Researcher: A lone tryptophan sits among the helices of the binding site on FliS, a bacterial flagellar secretion chaperone.

The target sequence is: METGELSRVAYPNNSVHQYRKAAVNSASPLQLVIMLYDGAIRFMNQAKDAMEKRELERQNEACKRAQDIISELMSCLDLKQGGEIAQNLFALYTFTFDRIVQANIEDNPVLIDQSIQVLAELRESWATLEQQSQANHSYANAS

The starting minibinder is: MLSEKEIMEIVRKAKKDLEEIFEIRVKRYKKAGLSKEEIKKEHNKFVEKIFGLGEKLLEIAEKSE

Computed backbone of the complex, before any changes:
């Protein structure tokens, strides 16, 4: 009786997976990078909320999810062909990873803010590049 | 282990490098007459030069909740 029909009847798992896979498969490499930054920042904000509420299991899970995203970004960097930009990104991702680890150990959301600041500054630059590949700066006028 | 001051300096340098690449490449592409679709393709190549193929990144994003 364990079938995809039960997952589809529960609705969110099967249908959401299909929609997400289709949307992400159509994303450009640049859009994927921005999506990963947004995901890491979202988990870091969830970790901060859990720290403030002293929900240690949720805190640890959110920190782990953010760390996973950052470590994957680090592993994807081509340090040989990406030049100094890739090397600087690696150093920045290492810093953010360490800040999340320390924040989780110390239950200190201020250290999470340092990680968010670094990723948000870099996200701004990637978003500018994405906007330049689009015709109308729709990001500036979109709701 | 880098201090917060040293990290923010690296952030500034990385942003400056990206911004210079954006400006120089866009000017070069427009001068060469590239279409908007061709410019998008060149930007994707630039991102892929820094990162590998994004399919692994996609798997992580799907698990992000």
């Amino acid at each position: 009786m364990e079938t995809g029909e039960l997952s589809r009847v529960a609705y969110p798992n099967n249908s959401v997976h299909q929609y997400r896979k289709a949307a992400v498969n159509s994303a450009s490499p640049l859009q994927l990078v921005i999506m990963l930054y947004d995901g890491a920042i979202r988990f870091m904000n969830q970790a901060k909320d859990a720290m403030e509420k002293r929900e240690l299991e949720r805190q640890n899970e959110a920190c782990k999810r953010a760390q996973d995203i950052i470590s994957e970004l680090m592993s994807c960097l081509d340090l040989k062909q990406g030049g100094e930009i890739a090397q600087n990104l690696f150093a920045l991702y290492t810093f953010t990873f360490d800040r999340i680890v320390q924040a989780n150990i110390e239950d200190n959301p201020v250290l999470i803010d340092q990680s968010i600041q670094v990723l948000a500054e870099l996200r701004e630059s990637w978003a500018t590049l994405e906007q330049q590949s689009q015709a109308n700066h729709s990001y500036a006028n979109a709701s | 282990m880098l201090s917060e001051k040293e990290i923010m300096e690296i952030v500034r340098k990385a942003k400056k490098d990206l911004e210079e690449i954006f400006e120089i490449r866009v000017k070069r592409y427009k001068k060469a007459g590239l279409s908007k679709e061709e410019i998008k393709k060149e930007h994707n190549k630039f991102v892929e030069k820094i990162f590998g193929l994004g399919e692994k990144l996609l798997e992580i994003a799907e698990k992000s909740e």

Modeller: All structures and binding effects here are computed, with nothing measured. The starting design has no reliable placement on FliS. Each mutant is compared with the reference, the best design so far.

Researcher: How do valine 47 to isoleucine and leucine 58 to arginine affect recognition of the target?

Modeller: Predicted recognition improves, making this the reference. Ile47, on the binder's second helix, rests against the target's Pro29, Leu30 and Trp126. Arg58, on the third, hydrogen-bonds to the target backbone at Val24, Asn25 and Ala27, which leucine's side chain cannot do. Either swap could be responsible.

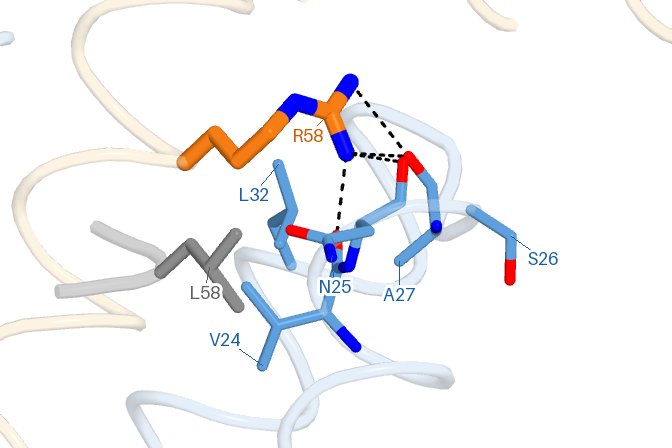
Leucine 58 to arginine, old side chain gray and new orange, with target Val24, Asn25 and Ala27 in blue. Throughout, dashed lines are the polar contacts of just the one model drawn; only those that persist from model to model count as bonds in the text.

Researcher: With isoleucine 21 to leucine and isoleucine 47 to leucine, is the binder stronger or weaker?

Modeller: Weaker, by prediction, with no dependable pose. First-helix Ile21 touches the target's Ile85 in the reference, while Ile47 meets its Trp126 patch. Both swaps preserve hydrophobicity, suggesting that shape matters at one position or both.

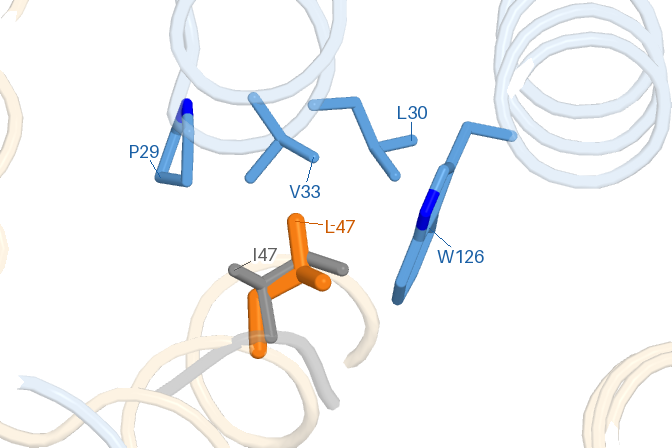
Isoleucine 47 to leucine, beside target Pro29, Leu30 and Trp126.

Researcher: Does phenylalanine 51 to tyrosine weaken the binder?

Modeller: Yes, it is predicted to be weaker. Second-helix Phe51 nestles among the target's Val33, Cys76, Leu77, Leu89 and Trp126. Tyrosine hydrogen-bonds to target Tyr93 but loses Leu89, and binder Lys63 loses its salt bridge to target Glu72. The hydroxyl may suit this greasy pocket poorly.

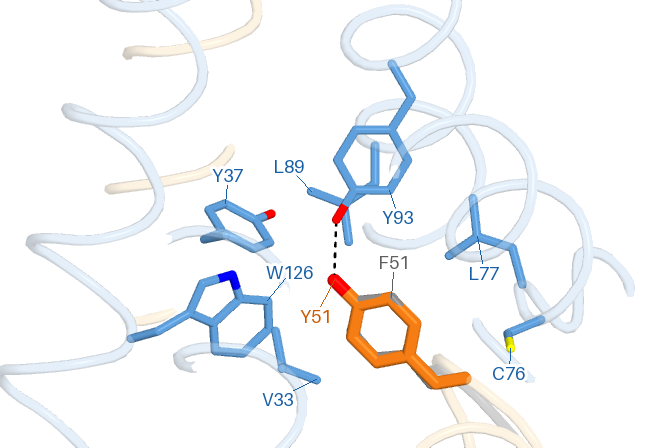
Phenylalanine 51 to tyrosine, among target Leu89, Tyr93 and Trp126.

Researcher: How does phenylalanine 22 to valine look for binding?

Modeller: Unremarkable: predicted binding is about unchanged, so the reference stays. This first-helix valine retains contact with target Leu129 and adds Gln132, though the binder's Lys63 salt bridge disappears. The ring seems dispensable.

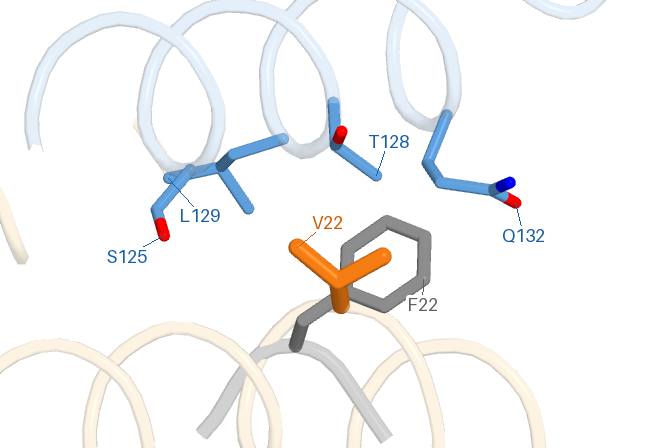
Phenylalanine 22 to valine, near target Leu129 and Gln132.

Researcher: Do tyrosine 29 to leucine and arginine 58 to leucine make the binder stickier?

Modeller: No, it is modelled as less sticky, and its placement becomes uncertain. First-helix Tyr29 has no consistent target contact, so losing Arg58's hydrogen bonds to the target backbone is the likelier cause, although neither swap is isolated.

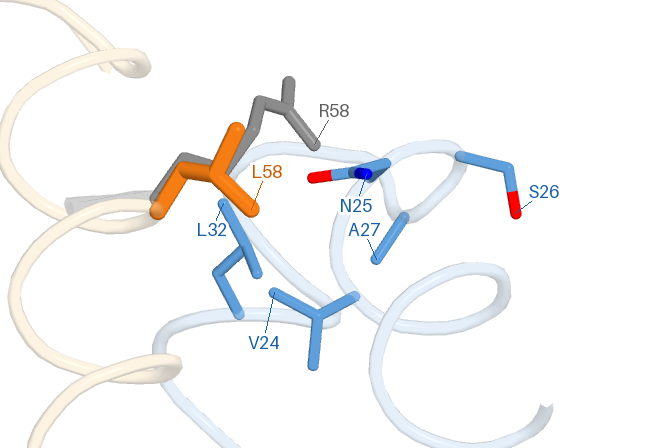
Arginine 58 to leucine, beside target Val24, Asn25 and Ala27.

Researcher: True or false: aspartate 17 to serine with phenylalanine 46 to lysine would outperform the reference.

Modeller: False, it is expected to underperform. First-helix Ser17 keeps contact with target Ile85 and removes a negative charge near target Glu84, but binder Lys13 loses its salt bridge to that glutamate. Second-helix position 46 has no steady target contact either way, so any effect there may be indirect.

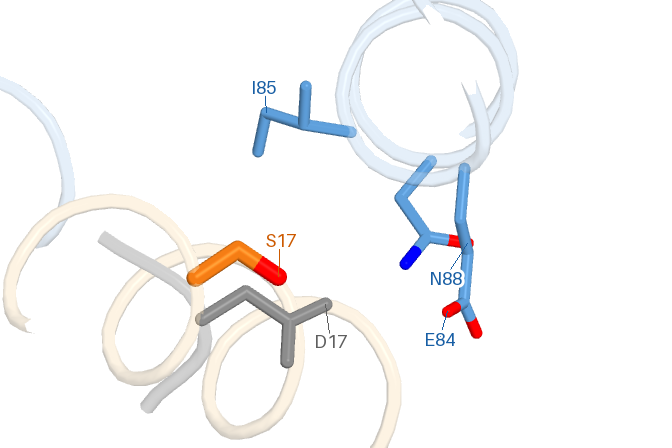
Aspartate 17 to serine, near target Glu84, Ile85 and Asn88.

Researcher: What does histidine 43 to glutamine do to recognition?

Modeller: Predicted recognition improves greatly, and this mutant becomes the reference. Both residues, on the second helix, only graze the target's Ser133, so the contacts don't explain the gain.

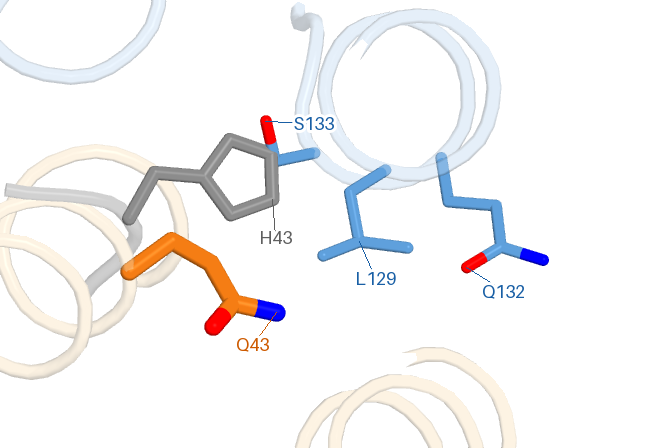
Histidine 43 to glutamine, near target Leu129, Gln132 and Ser133.

Researcher: Which describes isoleucine 10 to arginine with glutamate 65 to aspartate: stronger or weaker?

Modeller: Far weaker, as computed. First-helix Ile10 lies against target Asn88 and Leu92; arginine hydrogen-bonds to Asn88 and touches Ala91 and Leu92. At the binder's tail, Asp65 preserves the salt bridge to target Arg20. A charge beside Leu92 may be costly, but the shorter acid could also contribute.

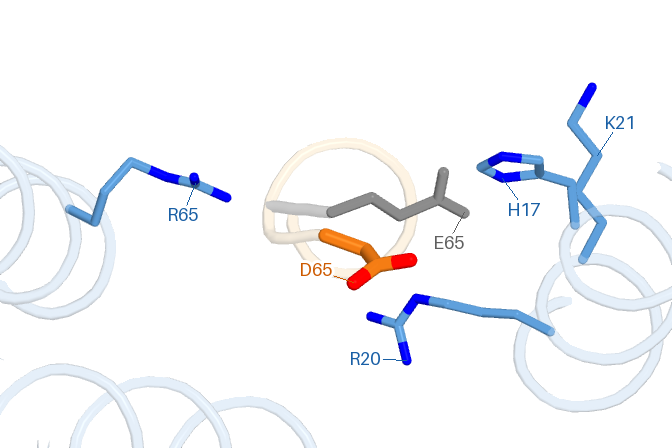
Glutamate 65 to aspartate, near target Arg20 and Arg65.

Researcher: Would leucine 57 to isoleucine with glutamate 62 to isoleucine weaken binding?

Modeller: No, predicted binding is roughly equivalent, and the reference stands. On the third helix, position 57 trades the target's Leu32 and Val33 for Leu36, Glu72 and Leu73, keeping Cys76. Ile62 settles against target Lys21 and Val24, while binder Arg58 lets go of target Asn25. Gains and losses apparently cancel.

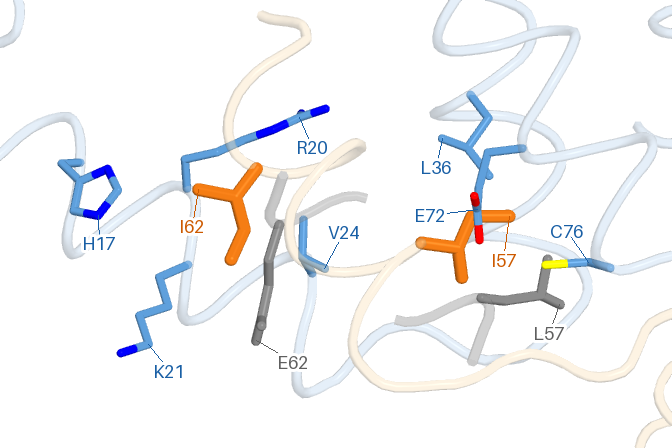
Leucine 57 to isoleucine and glutamate 62 to isoleucine, with target Lys21, Val24, Leu36 and Cys76.

Researcher: How do phenylalanine 22 to tyrosine and glycine 54 to tryptophan look?

Modeller: Poor; modelled binding deteriorates sharply. Position 22 shifts from target Leu129 to Gln132. Third-helix Gly54 skims target Leu32, whereas tryptophan leans on Pro29. Its bulk may displace neighbours, since binder Phe51 loses target Leu89 and binder Leu57 loses target Val33, but the tyrosine could matter too.

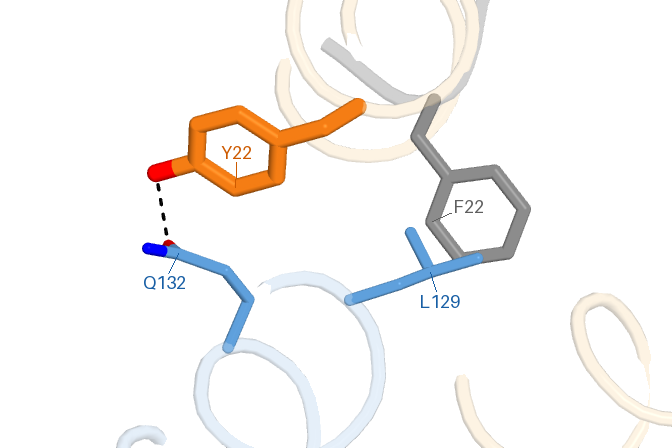
Phenylalanine 22 to tyrosine, near target Leu129 and Gln132.

Researcher: Is the binder stickier with glutamate 62 to aspartate and glutamate 65 to aspartate?

Modeller: No, less sticky in the predictions. Position 62 remains in marginal contact, while Asp65 loses the salt bridge to target Arg20. Shorter reach alone is an incomplete explanation, because the earlier Asp65 mutant keeps that bridge.

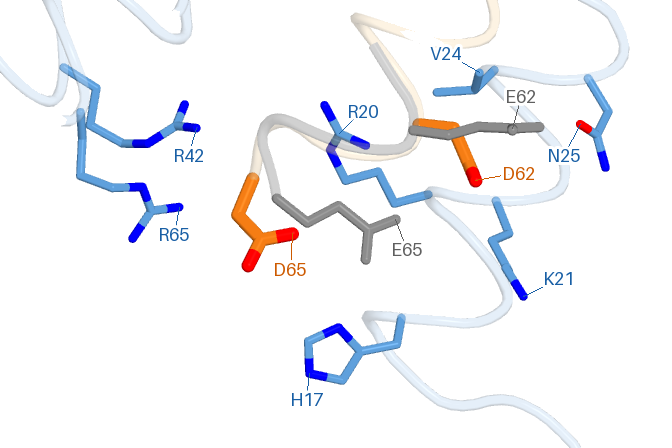
Glutamate 62 to aspartate and glutamate 65 to aspartate, with target Arg20, Val24 and Arg42.

Researcher: True or false: alanine 61 to valine with glutamate 62 to leucine would beat the reference.

Modeller: True, it is predicted to bind better, and both swaps carry forward. Third-helix Ala61 contacts target Val24; valine also reaches Leu32, Met35 and Leu36, and its backbone hydrogen-bonds to target Arg20. Leu62 rests on Val24, which glutamate only brushes. Fuller coverage of this hydrophobic patch plausibly explains the pair's gain.

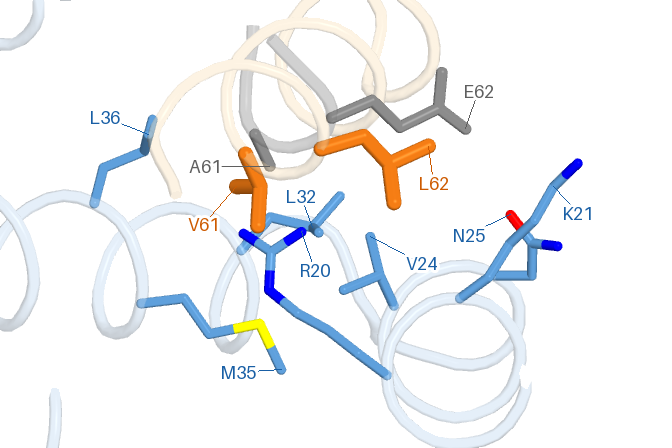
Alanine 61 to valine and glutamate 62 to leucine, with target Val24, Leu32, Met35 and Leu36.

Researcher: How does recognition respond to alanine 14 to phenylalanine with phenylalanine 51 to lysine?

Modeller: Predicted recognition suffers badly, and no trustworthy pose remains. First-helix Ala14 lightly touches target Asn88, Leu92 and Leu122, where a ring might not fit. Lys51 would bring a charge into the hydrophobic pocket beside target Trp126. Either could be disruptive.

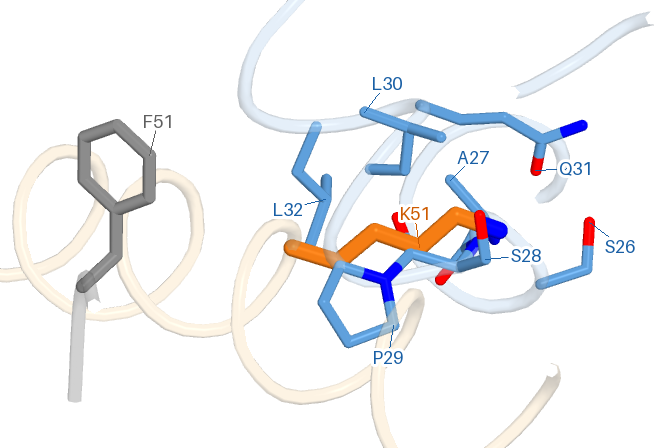
Phenylalanine 51 to lysine, laid onto the earlier design's pose, with target Pro29, Leu30 and Leu32.

Researcher: Does phenylalanine 51 to leucine make a weaker binder?

Modeller: Not weaker, just about equivalent by prediction, so Phe51 stays. Leucine keeps the target's Val33 and Trp126 while giving up Leu73, Leu77, Leu89 and Tyr93. Considering tyrosine and lysine too, nonpolar character seems more important here than a ring.

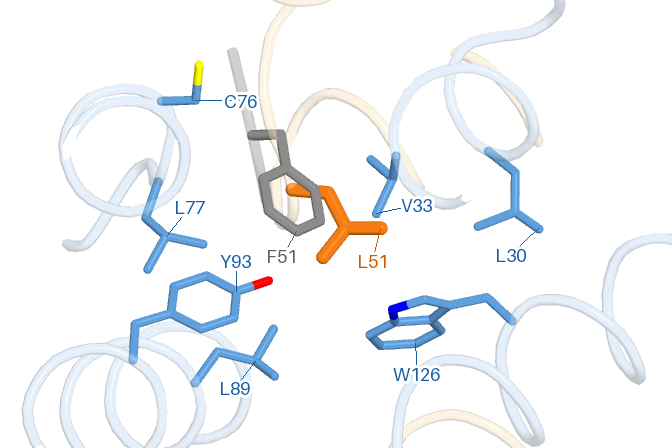
Phenylalanine 51 to leucine, among target Val33, Leu77, Leu89 and Trp126.

Researcher: How does binding look with phenylalanine 22 to leucine and phenylalanine 46 to alanine?

Modeller: Much poorer, as modelled. Leu22 retains target Leu129, while Ala46 loses a faint contact with target Ile85. Binder Met8 and Glu19 also lose their respective links to target Gln117 and Ser125. Since valine is tolerated at 22, Phe46 may support the binder's fold, though that remains an inference.

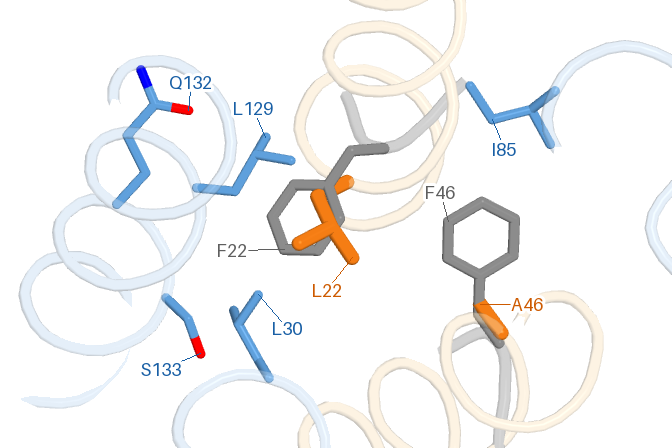
Phenylalanine 22 to leucine and phenylalanine 46 to alanine, with target Ile85 and Leu129.

Researcher: Do lysine 49 to aspartate and lysine 56 to arginine make it stickier?

Modeller: Yes, it is predicted to be stickier, and both swaps are kept. Second-helix Asp49 retains target Gln81 and adds a backbone-to-backbone hydrogen bond with Gly82. Third-helix Arg56 retains target Cys76, adding a salt bridge to Glu72 and a hydrogen bond to Ser75. Arginine's broad charged tip may suit those polar neighbours, but neither swap can be credited alone.

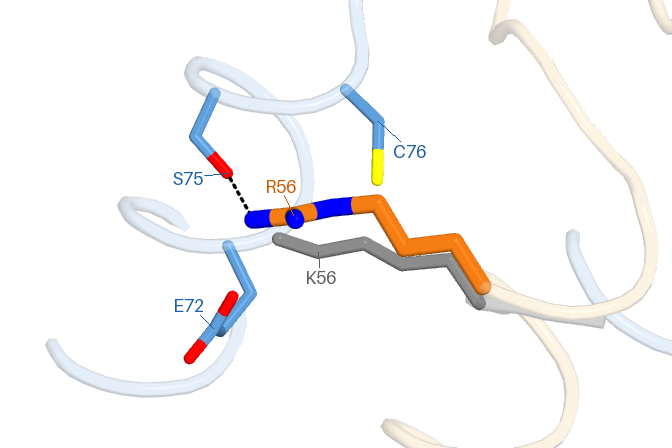
Lysine 56 to arginine, beside target Glu72, Ser75 and Cys76.

Researcher: Which design is best overall?

Modeller: That last mutant, with a confidently modelled interface and far better predicted binding than the start. It carries Gln43, Ile47, Asp49, Arg56, Arg58, Val61 and Leu62.

Its sequence is: MLSEKEIMEIVRKAKKDLEEIFEIRVKRYKKAGLSKEEIKKEQNKFIEDIFGLGERLREIVLKSE

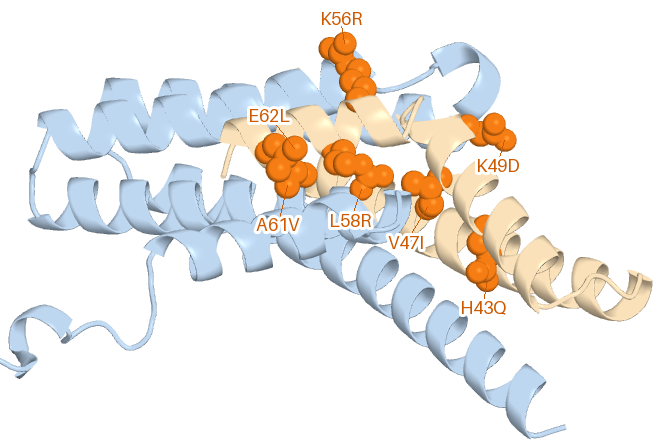
The whole final complex, target pale blue and binder pale orange, with side chains that differ from the start as orange spheres.

Researcher: What does this target want from a binder?

Modeller: The predictions favor a nonpolar centre, with Ile47 and phenylalanine or leucine at 51 against the target's Trp126, plus Val61 and Leu62 on its Val24 patch. Around these they favor polar partners: Arg58 for the target backbone, Arg56 for its Glu72 and Ser75, and Gln43, which hydrogen-bonds to its Ser133 in the final model.

They disfavor tyrosine at binder position 51. Less certainly, because the swaps come in pairs, they discourage charge at 10 or 51, bulky rings at 14 or 54, leucine at 21 or 47, aspartate at 62 or 65, and replacing Phe46 or Arg58.